The target was the copper-sensing transcriptional repressor CsoR from Cyanophyceae.

Target sequence: MNGTSKQNEPILSDSNDTKISEPNHNHTHSTHDHVHSEESLRKIVNRLSRIEGHIRGIKSMVQQNTPCPDVLLQIAAVRGAIDKVARIVLDEHLTECVARAAKDGNIDAEMEELKAALDRFLP

Starting nanobody, numbered sequentially along the chain: QVQLVESGGGLVQAGGSLRLSCAASGFTVKLFFMYWYRQAPGKEREWVAAIYPGNGSTEYADSVKGRFTISRDNAKNTVYLQMNSLKPEDTAVYYCYVIRDGDYWGQGTQVTVSA

Folding the sequences together gives this model.
């Protein structure tokens, strides 16, 4: 934890320790799903990294006493970018729910899970 | 409708210079952070430079500091990347990028630096 100094950041390559699932085991030959998840995760992380850099820029603008309207414009831009990330996450969840429903026939349960996810995102 | 159109790429010898342009339409470049990214074959797209809205403060990736300069011309609504002392590892497709109500990329312009 702790890795205060530098060590704390590069942690992200610890994908092996992440909770990816830890099955470590050969049955991951449904690996196609696993590969898909890794690619999707990377896409989301890259978008979040760009948003993080943007927020850092906004912080600098505030420290320099940039006029409020200019700061608000940048905050609005970040909010839109975050909404896009959330849309990507929701789209993937929806795809998984549909795939499970088609395979297992648990449509009511999958619909409830989807509704719960939407409720958490939409005010 | 947001549009970004890059130009100015080409083939250049190591040690040479190129200036890239990003003509923007659909928004005012002065009001937003404007970025250059690049992507070499087989690699992830990586950040190169940024110019701040308003006062035009700039930031650069360590790999290009001192060699590249981002600037803008507000009257032409255009952002530039002056690239000096080019190296073969600078070979990539260069993209202009803005985050507004979503993220927008240009089509990219190829820069090739020969040894």
């Amino acid at each position: 934890m702790n890795g205060t100094s530098k060590q704390n950041e590069p942690i992200l390559s610890d994908s092996n320790d992440t909770k990816i699932s830890e099955p470590n085991h050969n049955h991951t030959h449904s690996t196609h799903d696993h590969v898909h998840s890794e690619e999707s995760l990377r896409k989301i992380v890259n978008r979040l990294s760009r948003i993080e850099g943007h927020i850092r820029g906004i912080k600098s603008m505030v420290q320099q006493n940039t006029p409020c309207p200019d700061v608000l414009l940048q905050i609005a831009a970040v909010r839109g970018a975050i909404d896009k990330v959330a849309r990507i996450v929701l789209d993937e969840h929806l795809t998984e729910c549909v795939a499970r429903a088609a395979k297992d026939g648990n449509i009511d349960a999958e619909m409830e899970e989807l509704k719960a996810a939407l409720d958490r995102f939409l005010p | 409708q947001v549009q970004l159109v890059e130009s100015g790429g080409g083939l250049v010898q190591a040690g040479g210079s190129l200036r890239l342009s990003c003509a923007a339409s659909g928004f005012t470049v002065k009001l937003f952070f404007m970025y250059w990214y690049r992507q070499a074959p087989g690699k992830e797209r990586e950040w190169v430079a940024a110019i701040y809205p308003g006062n035009g403060s700039t930031e650069y990736a360590d790999s290009v500091k001192g060699r590249f300069t981002i600037s803008r011309d507000n009257a032409k609504n255009t952002v530039y990347l002056q690239m000096n002392s080019l190296k073969p590892e600078d070979t990539a497709v260069y993209y202009c990028y803005v985050i507004r109500d979503g993220d927008y990329w240009g089509q990219g312009t190829q820069v090739t630096v020969s040894a």

All structures and binding outcomes below were predicted by computer, and none was measured.

The first round mutated Tyr52 to Leu in the binder's CDR2, and the modelled complex appeared less stable than that of the starting design. Tyrosine had rested against Gly57 and Ser60 of the target, whereas the leucine variant could not be placed reliably. A broad ring may cover such small helix residues better than a shorter, branched side chain can. Tyr52 was kept.

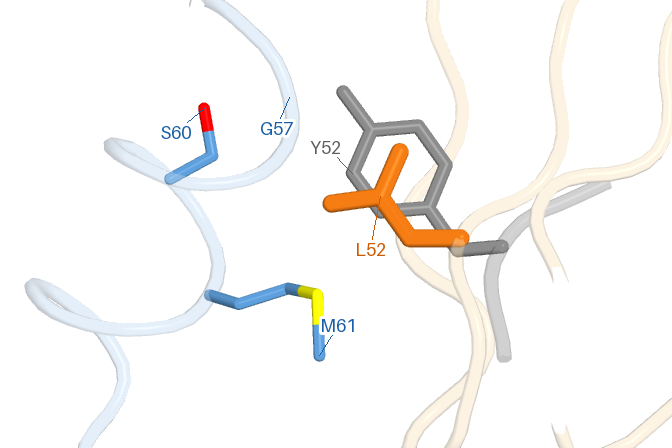
Tyr52 to Leu is shown near target Gly57, Ser60 and Met61, with the old side chain gray, the new one orange and target residues blue. Throughout, dashed lines are the polar contacts of just the one model drawn; the text follows the consensus of the predictions, so the two can differ.

The second round changed Asp103 to Glu in CDR3 and gave a large gain in predicted affinity. Aspartate had already formed salt bridges with the target's Arg47 and Arg50. Glutamate preserved both and also packed against Arg47. Its extra methylene group probably let the same negative charge reach the arginines more comfortably while burying a little more surface. This variant became the best design so far.

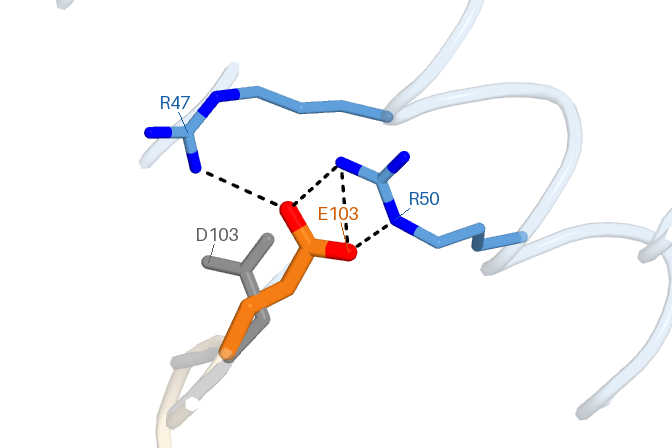
Asp103 to Glu is shown with target Arg47 and Arg50, the old binder superimposed on the new pose.

Against that design, Asn55 to Gly in CDR2 likely tied on predicted binding. Asparagine had made a hydrogen bond to the target's Gln64, and glycine made no lasting contact. The bond seemed to be worth little, as often happens when water can satisfy the same polar groups. The mutation was not carried forward.

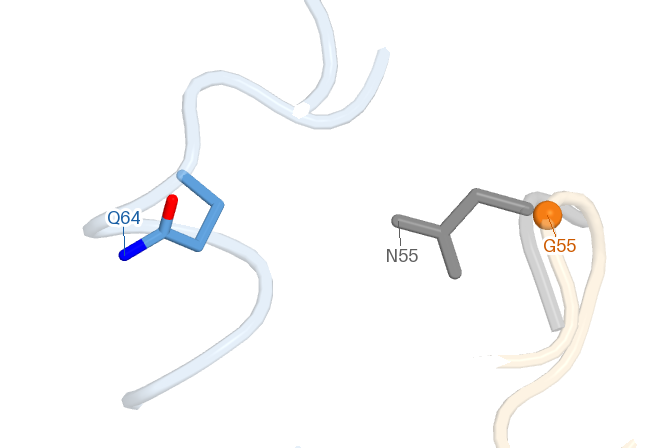
Asn55 to Gly is shown beside target Gln64.

In round four, Phe33 to Pro in CDR1 together with Asn55 to Ala was predicted to weaken binding greatly. Phe33 had lain across the target's His54, Gly57, Met61 and Gln74, and Asn55 had bonded to Gln64; the variant had no dependable binding mode and was discarded. Since position 55 had tolerated glycine, suspicion fell on proline, which both removes the aromatic ring and constrains the backbone, although it was not tested alone.

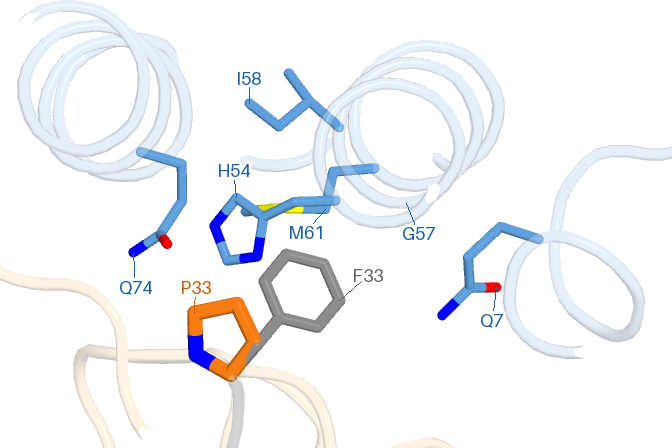
Phe33 to Pro is overlaid on the earlier design's pose, among target Gln7, His54, Gly57, Ile58, Met61 and Gln74.

When Phe32 to Ala in CDR1 was combined with Arg100 to Phe in CDR3, the binder's expected affinity fell sharply. Phe32 had packed against the target's Leu73, while Arg100 had only grazed Ala77. The variant could not be positioned with confidence. Either the loss of a hydrophobic partner for Leu73 or the arrival of a rigid ring in CDR3 might have been responsible, and both mutations were dropped.

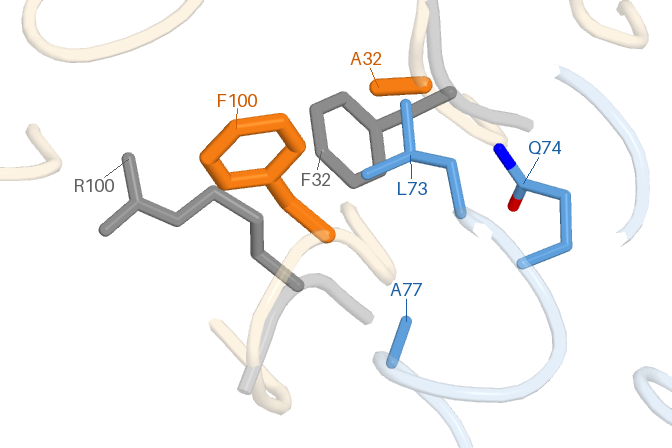
Phe32 to Ala and Arg100 to Phe are overlaid on the earlier design's pose, near target Leu73, Gln74 and Ala77.

Carrying Tyr97 to Ile in CDR3, the modelled complex of round six appeared far less stable than the best design so far. Tyrosine had lain against the target's Arg50, but isoleucine held no steady contact. Elsewhere in the binder, Glu103 gained packing on Arg50, and Tyr35 lost its packing on target His54. An aromatic face suits arginine's flat, positively charged end, and an aliphatic side chain presumably could not stand in for it. Tyr97 stayed.

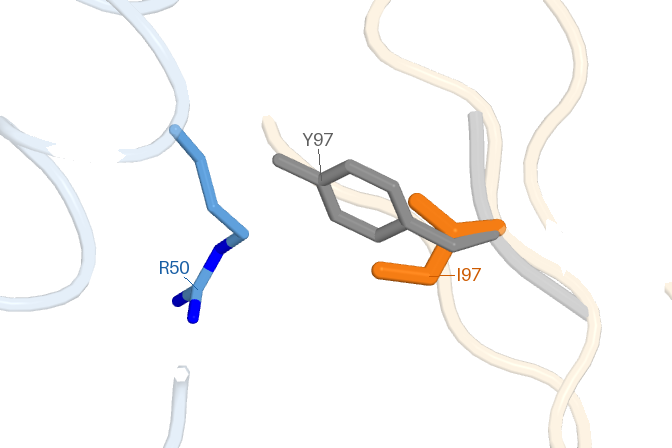
Tyr97 to Ile is shown beside target Arg50.

Round seven tested Tyr52 to Asp, with a large loss in computed affinity. In the best design so far, the ring packed against the target's Ser60 and Met61. Aspartate found no stable partner, the binder shifted, and its Pro53 came away from target Gln74. A short, charged side chain seemed poorly suited to this partly hydrophobic patch, and tyrosine was again retained.

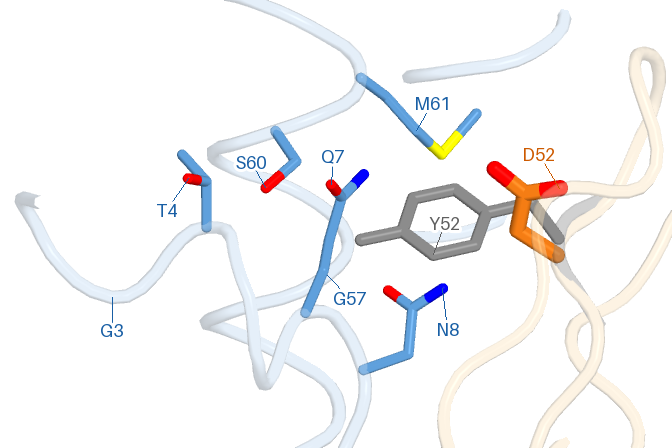
Tyr52 to Asp is shown with target Gly3, Thr4, Gln7, Asn8, Gly57, Ser60 and Met61.

Compared with the best design so far, Ser57 to Ala in the binder's CDR2 was a likely tie in predicted binding. Serine had only brushed the target's Gln64, and alanine made no persistent contact. The hydroxyl group apparently contributed little at this edge of the interface. The design was left unchanged.

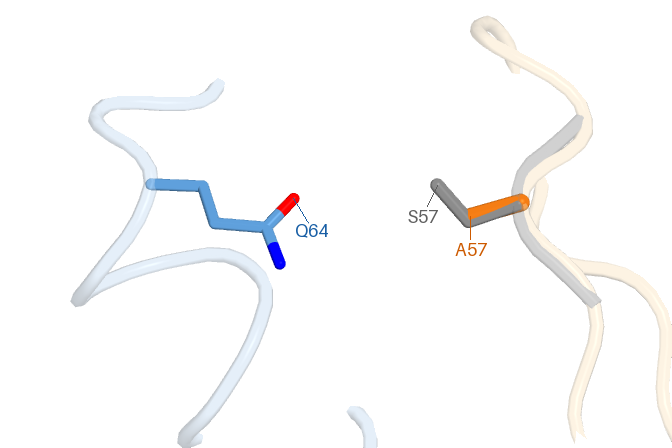
The binder's Ser57 to Ala is shown near target Gln64.

Round nine paired Phe32 to Val with Tyr97 to Asp, which severely weakened predicted binding. The two rings had covered the target's Leu73 and Arg50 respectively, and without them no trustworthy pose emerged. Aspartate can pair with arginine in principle, but it did not rescue this variant. The result fitted the earlier sensitivity of position 97, though the share due to valine was unknown. Neither mutation was kept.

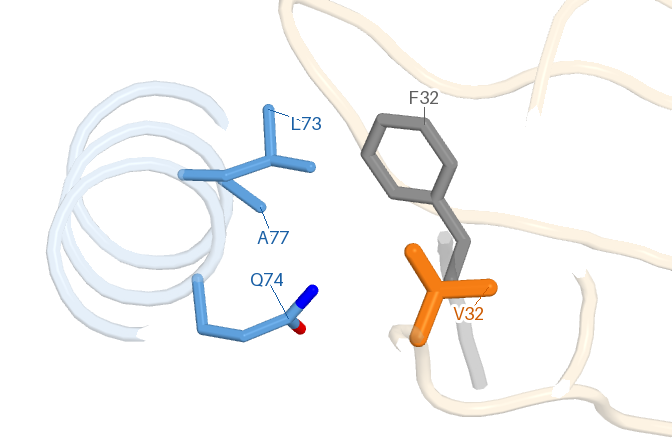
Phe32 to Val is shown with target Leu73, Gln74 and Ala77.

With Leu31 to Tyr in CDR1 and Ile99 to Lys in CDR3, the binder's predicted affinity dropped steeply. Leu31 had packed on the target's Leu73 and made a backbone hydrogen bond to Gln74, while Ile99 had nestled among Ile51, His54 and Ala77. The variant had no reliable placement and was rejected. Burying a lysine's charge in those largely nonpolar surroundings could have been costly, but so could crowding by the larger tyrosine.

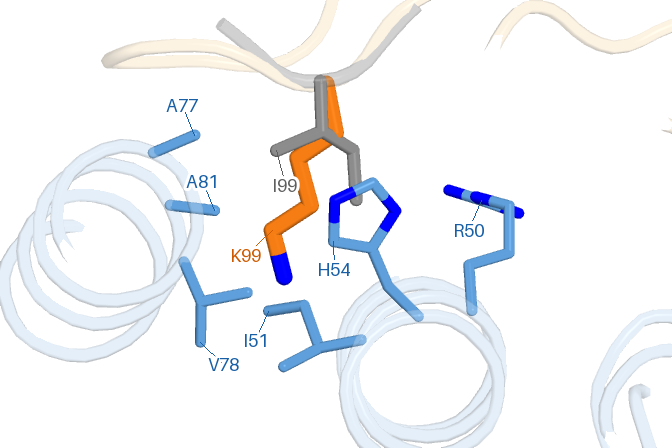
Ile99 to Lys is overlaid on the earlier design's pose, among target Arg50, Ile51, His54, Ala77, Val78 and Ala81.

Carrying Tyr35 to Leu in CDR1, the modelled complex of round eleven appeared more stable than the best design so far. Tyrosine had touched the target's Leu12 and His54 and hydrogen-bonded to the histidine. Leucine had no regular contact with the target, but the binder's Ile99 gained packing on target Ala81. The contacts at position 35 did not explain the improvement; perhaps a smaller residue let its neighbours settle more closely. Leu35 was carried forward with Glu103.

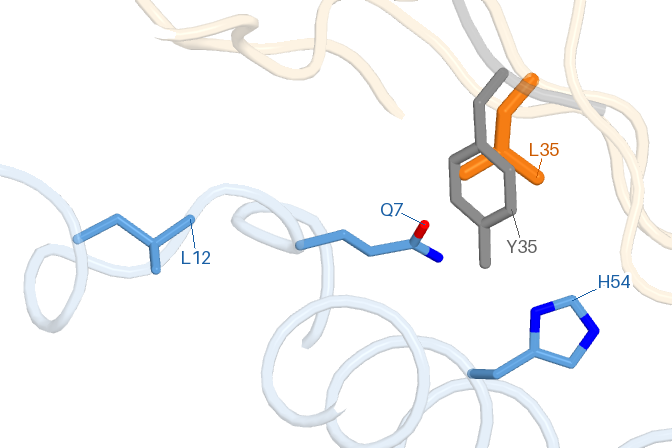
Tyr35 to Leu is shown with target Gln7, Leu12 and His54.

Round twelve introduced Arg100 to Thr and Gly102 to Asp, both in CDR3, for a gain in predicted affinity. Threonine, like arginine before it, merely grazed the target's Ala77. Glycine had skimmed Gly80, Ala81 and Lys84, whereas aspartate formed a salt bridge with Arg47 and packed against Lys84. The pose shifted, with binder Glu59 now resting on target Pro10 and Glu103 renewing its packing on Arg47. Both mutations made the loop more negative beside a basic surface, so either might have helped. Both entered the best design so far.

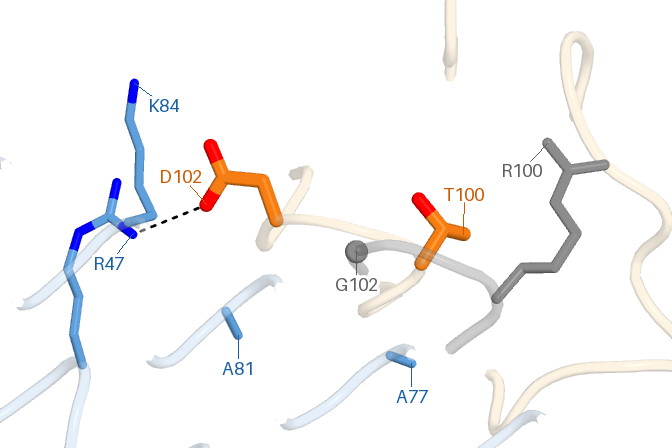
Arg100 to Thr and Gly102 to Asp are shown with target Arg47, Ala77, Ala81 and Lys84.

Against this updated design, a repeat of Tyr97 to Ile likely lost on predicted binding. Isoleucine again failed to hold the target's Arg50, and Glu103 again picked up packing there. The binder also moved, separating its framework Trp47 from target Leu12 and Ser13, and its Glu59 from Pro10. The ring therefore seemed to help orient the whole binder, and it was retained.

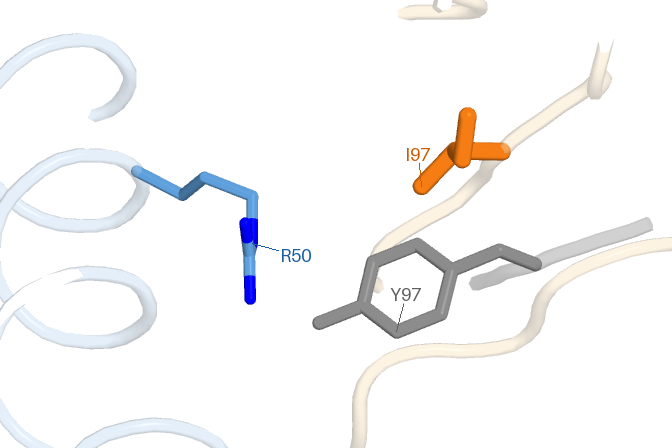
Tyr97 to Ile is shown next to target Arg50.

In round fourteen, Leu31 to Asp with Asn55 to Gly had essentially no effect on predicted binding. Although the pose shifted, aspartate kept leucine's contact with the target's Leu73 and the backbone hydrogen bond to Gln74. Glycine once more gave up the bond to Gln64. A backbone interaction need not depend on the side chain, which may explain the tolerance at position 31. The pair was not adopted.

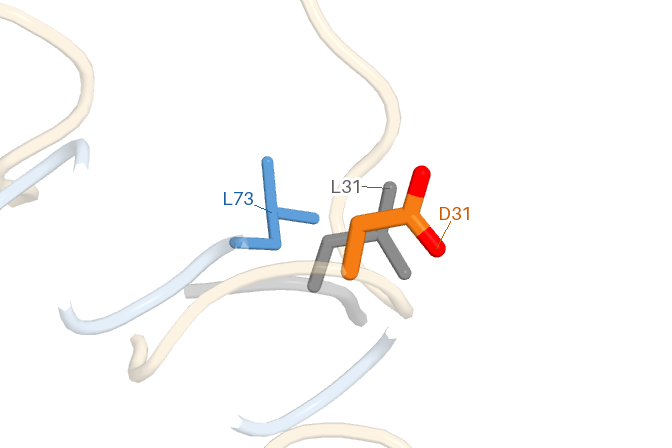
Leu31 to Asp is shown beside target Leu73.

Where Leu31 to Ile and Tyr52 to Val were made together, the binder's expected affinity declined. Isoleucine preserved both the packing on target Leu73 and the backbone bond to Gln74, but valine lost tyrosine's hold on Ser60 and Met61. Given the results with leucine and aspartate at position 52, the missing ring was the likelier cause, though this round did not isolate it. Both mutations were set aside.

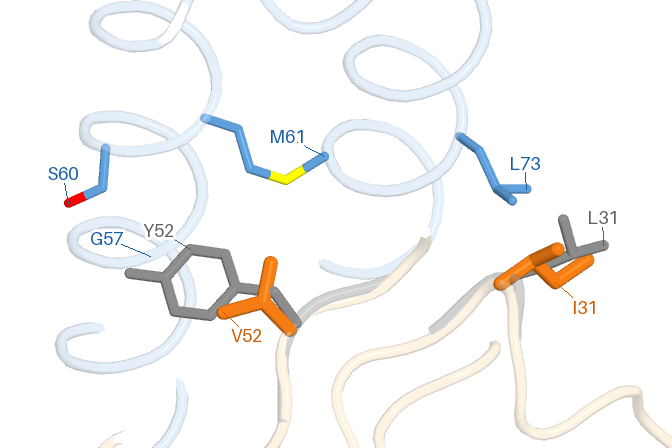
Leu31 to Ile and Tyr52 to Val are shown with target Gly57, Ser60, Met61 and Leu73.

Carrying Ile99 to Ser, the modelled complex appeared about as stable as the best design so far. Isoleucine had packed against the target's His54, Ala77 and Ala81; serine made only glancing contact with these and Met1. As the pose shifted, binder Glu103 gained packing on Arg50, while Trp47 left Ser13 and Glu59 left Pro10. The contacts did not readily explain the tie, but hydrophobic bulk at position 99 seemed dispensable in this design. Ile99 remained.

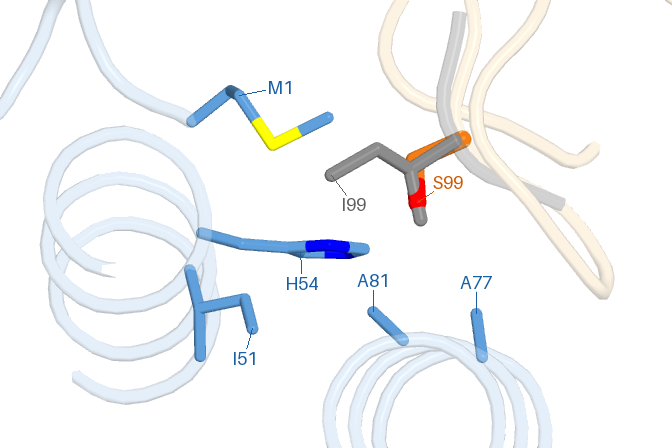
Ile99 to Ser is shown with target Met1, Ile51, His54, Ala77 and Ala81.

Round seventeen changed the binder's Ser57 to Arg, with no appreciable change in computed affinity. In place of serine's faint contact with the target's Gln64, arginine reached Ser60 and formed a hydrogen bond, while binder Glu59 lost its packing on Pro10. The two effects may have cancelled, or both may have been minor. Serine was kept.

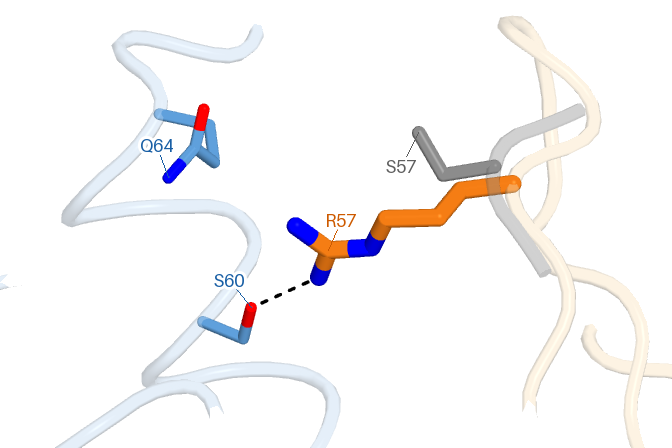
The binder's Ser57 to Arg is shown with target Ser60 and Gln64.

Against the best design so far, Leu31 to Asp alone likely tied on predicted binding. The contact with target Leu73 and the backbone bond to Gln74 both survived, though binder Glu59 parted from Pro10. This supported the inference that position 31 did not require a hydrophobic side chain. The mutation was not taken up.

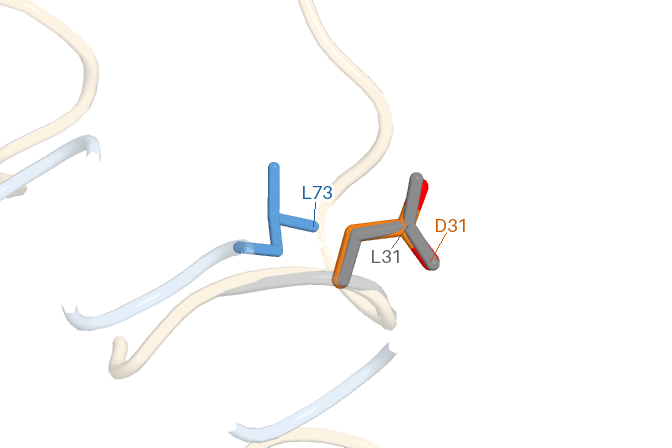
Leu31 to Asp is shown next to target Leu73.

The best design overall came from round twelve and carried Tyr35 to Leu, Arg100 to Thr, Gly102 to Asp and Asp103 to Glu. It was predicted to bind far better than the starting nanobody, and its interface was modelled with moderate confidence.

Final sequence: QVQLVESGGGLVQAGGSLRLSCAASGFTVKLFFMLWYRQAPGKEREWVAAIYPGNGSTEYADSVKGRFTISRDNAKNTVYLQMNSLKPEDTAVYYCYVITDDEYWGQGTQVTVSA

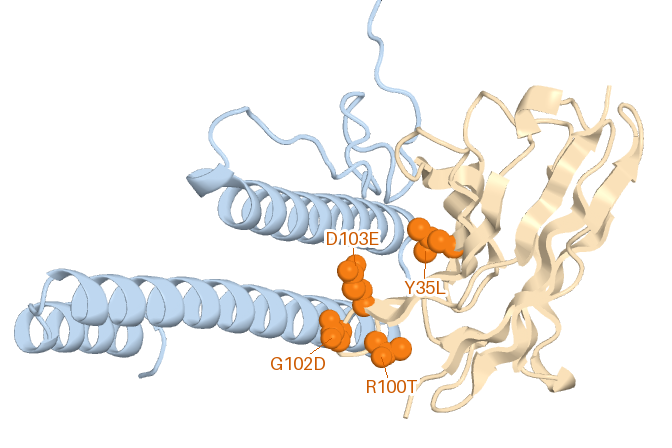
The whole final complex is shown with the target pale blue, the binder pale orange and the side chains that differ from the start as orange spheres.

Taken together, the predictions favored a binder that met the target's basic patch of Arg47, Arg50 and Lys84 with an acidic CDR3. Glutamate served much better than aspartate at position 103, and Asp102 with Thr100 helped as a pair. They also favored aromatic rings at two binder positions, Tyr97 against Arg50 and Tyr52 against Ser60 and Met61. The binder's Phe32, on Leu73, and Phe33, across His54, Gly57, Met61 and Gln74, looked worth preserving too, although they were changed only in double mutants. At position 35, leucine was preferred to tyrosine despite losing direct contact.

Binder positions 31, 55 and 57 accepted some substitutions without predicted benefit, and position 99 accepted serine. The predictions argued against trading the rings at 52 and 97 for aliphatic or acidic side chains and, less certainly, against proline at 33 or lysine at 99.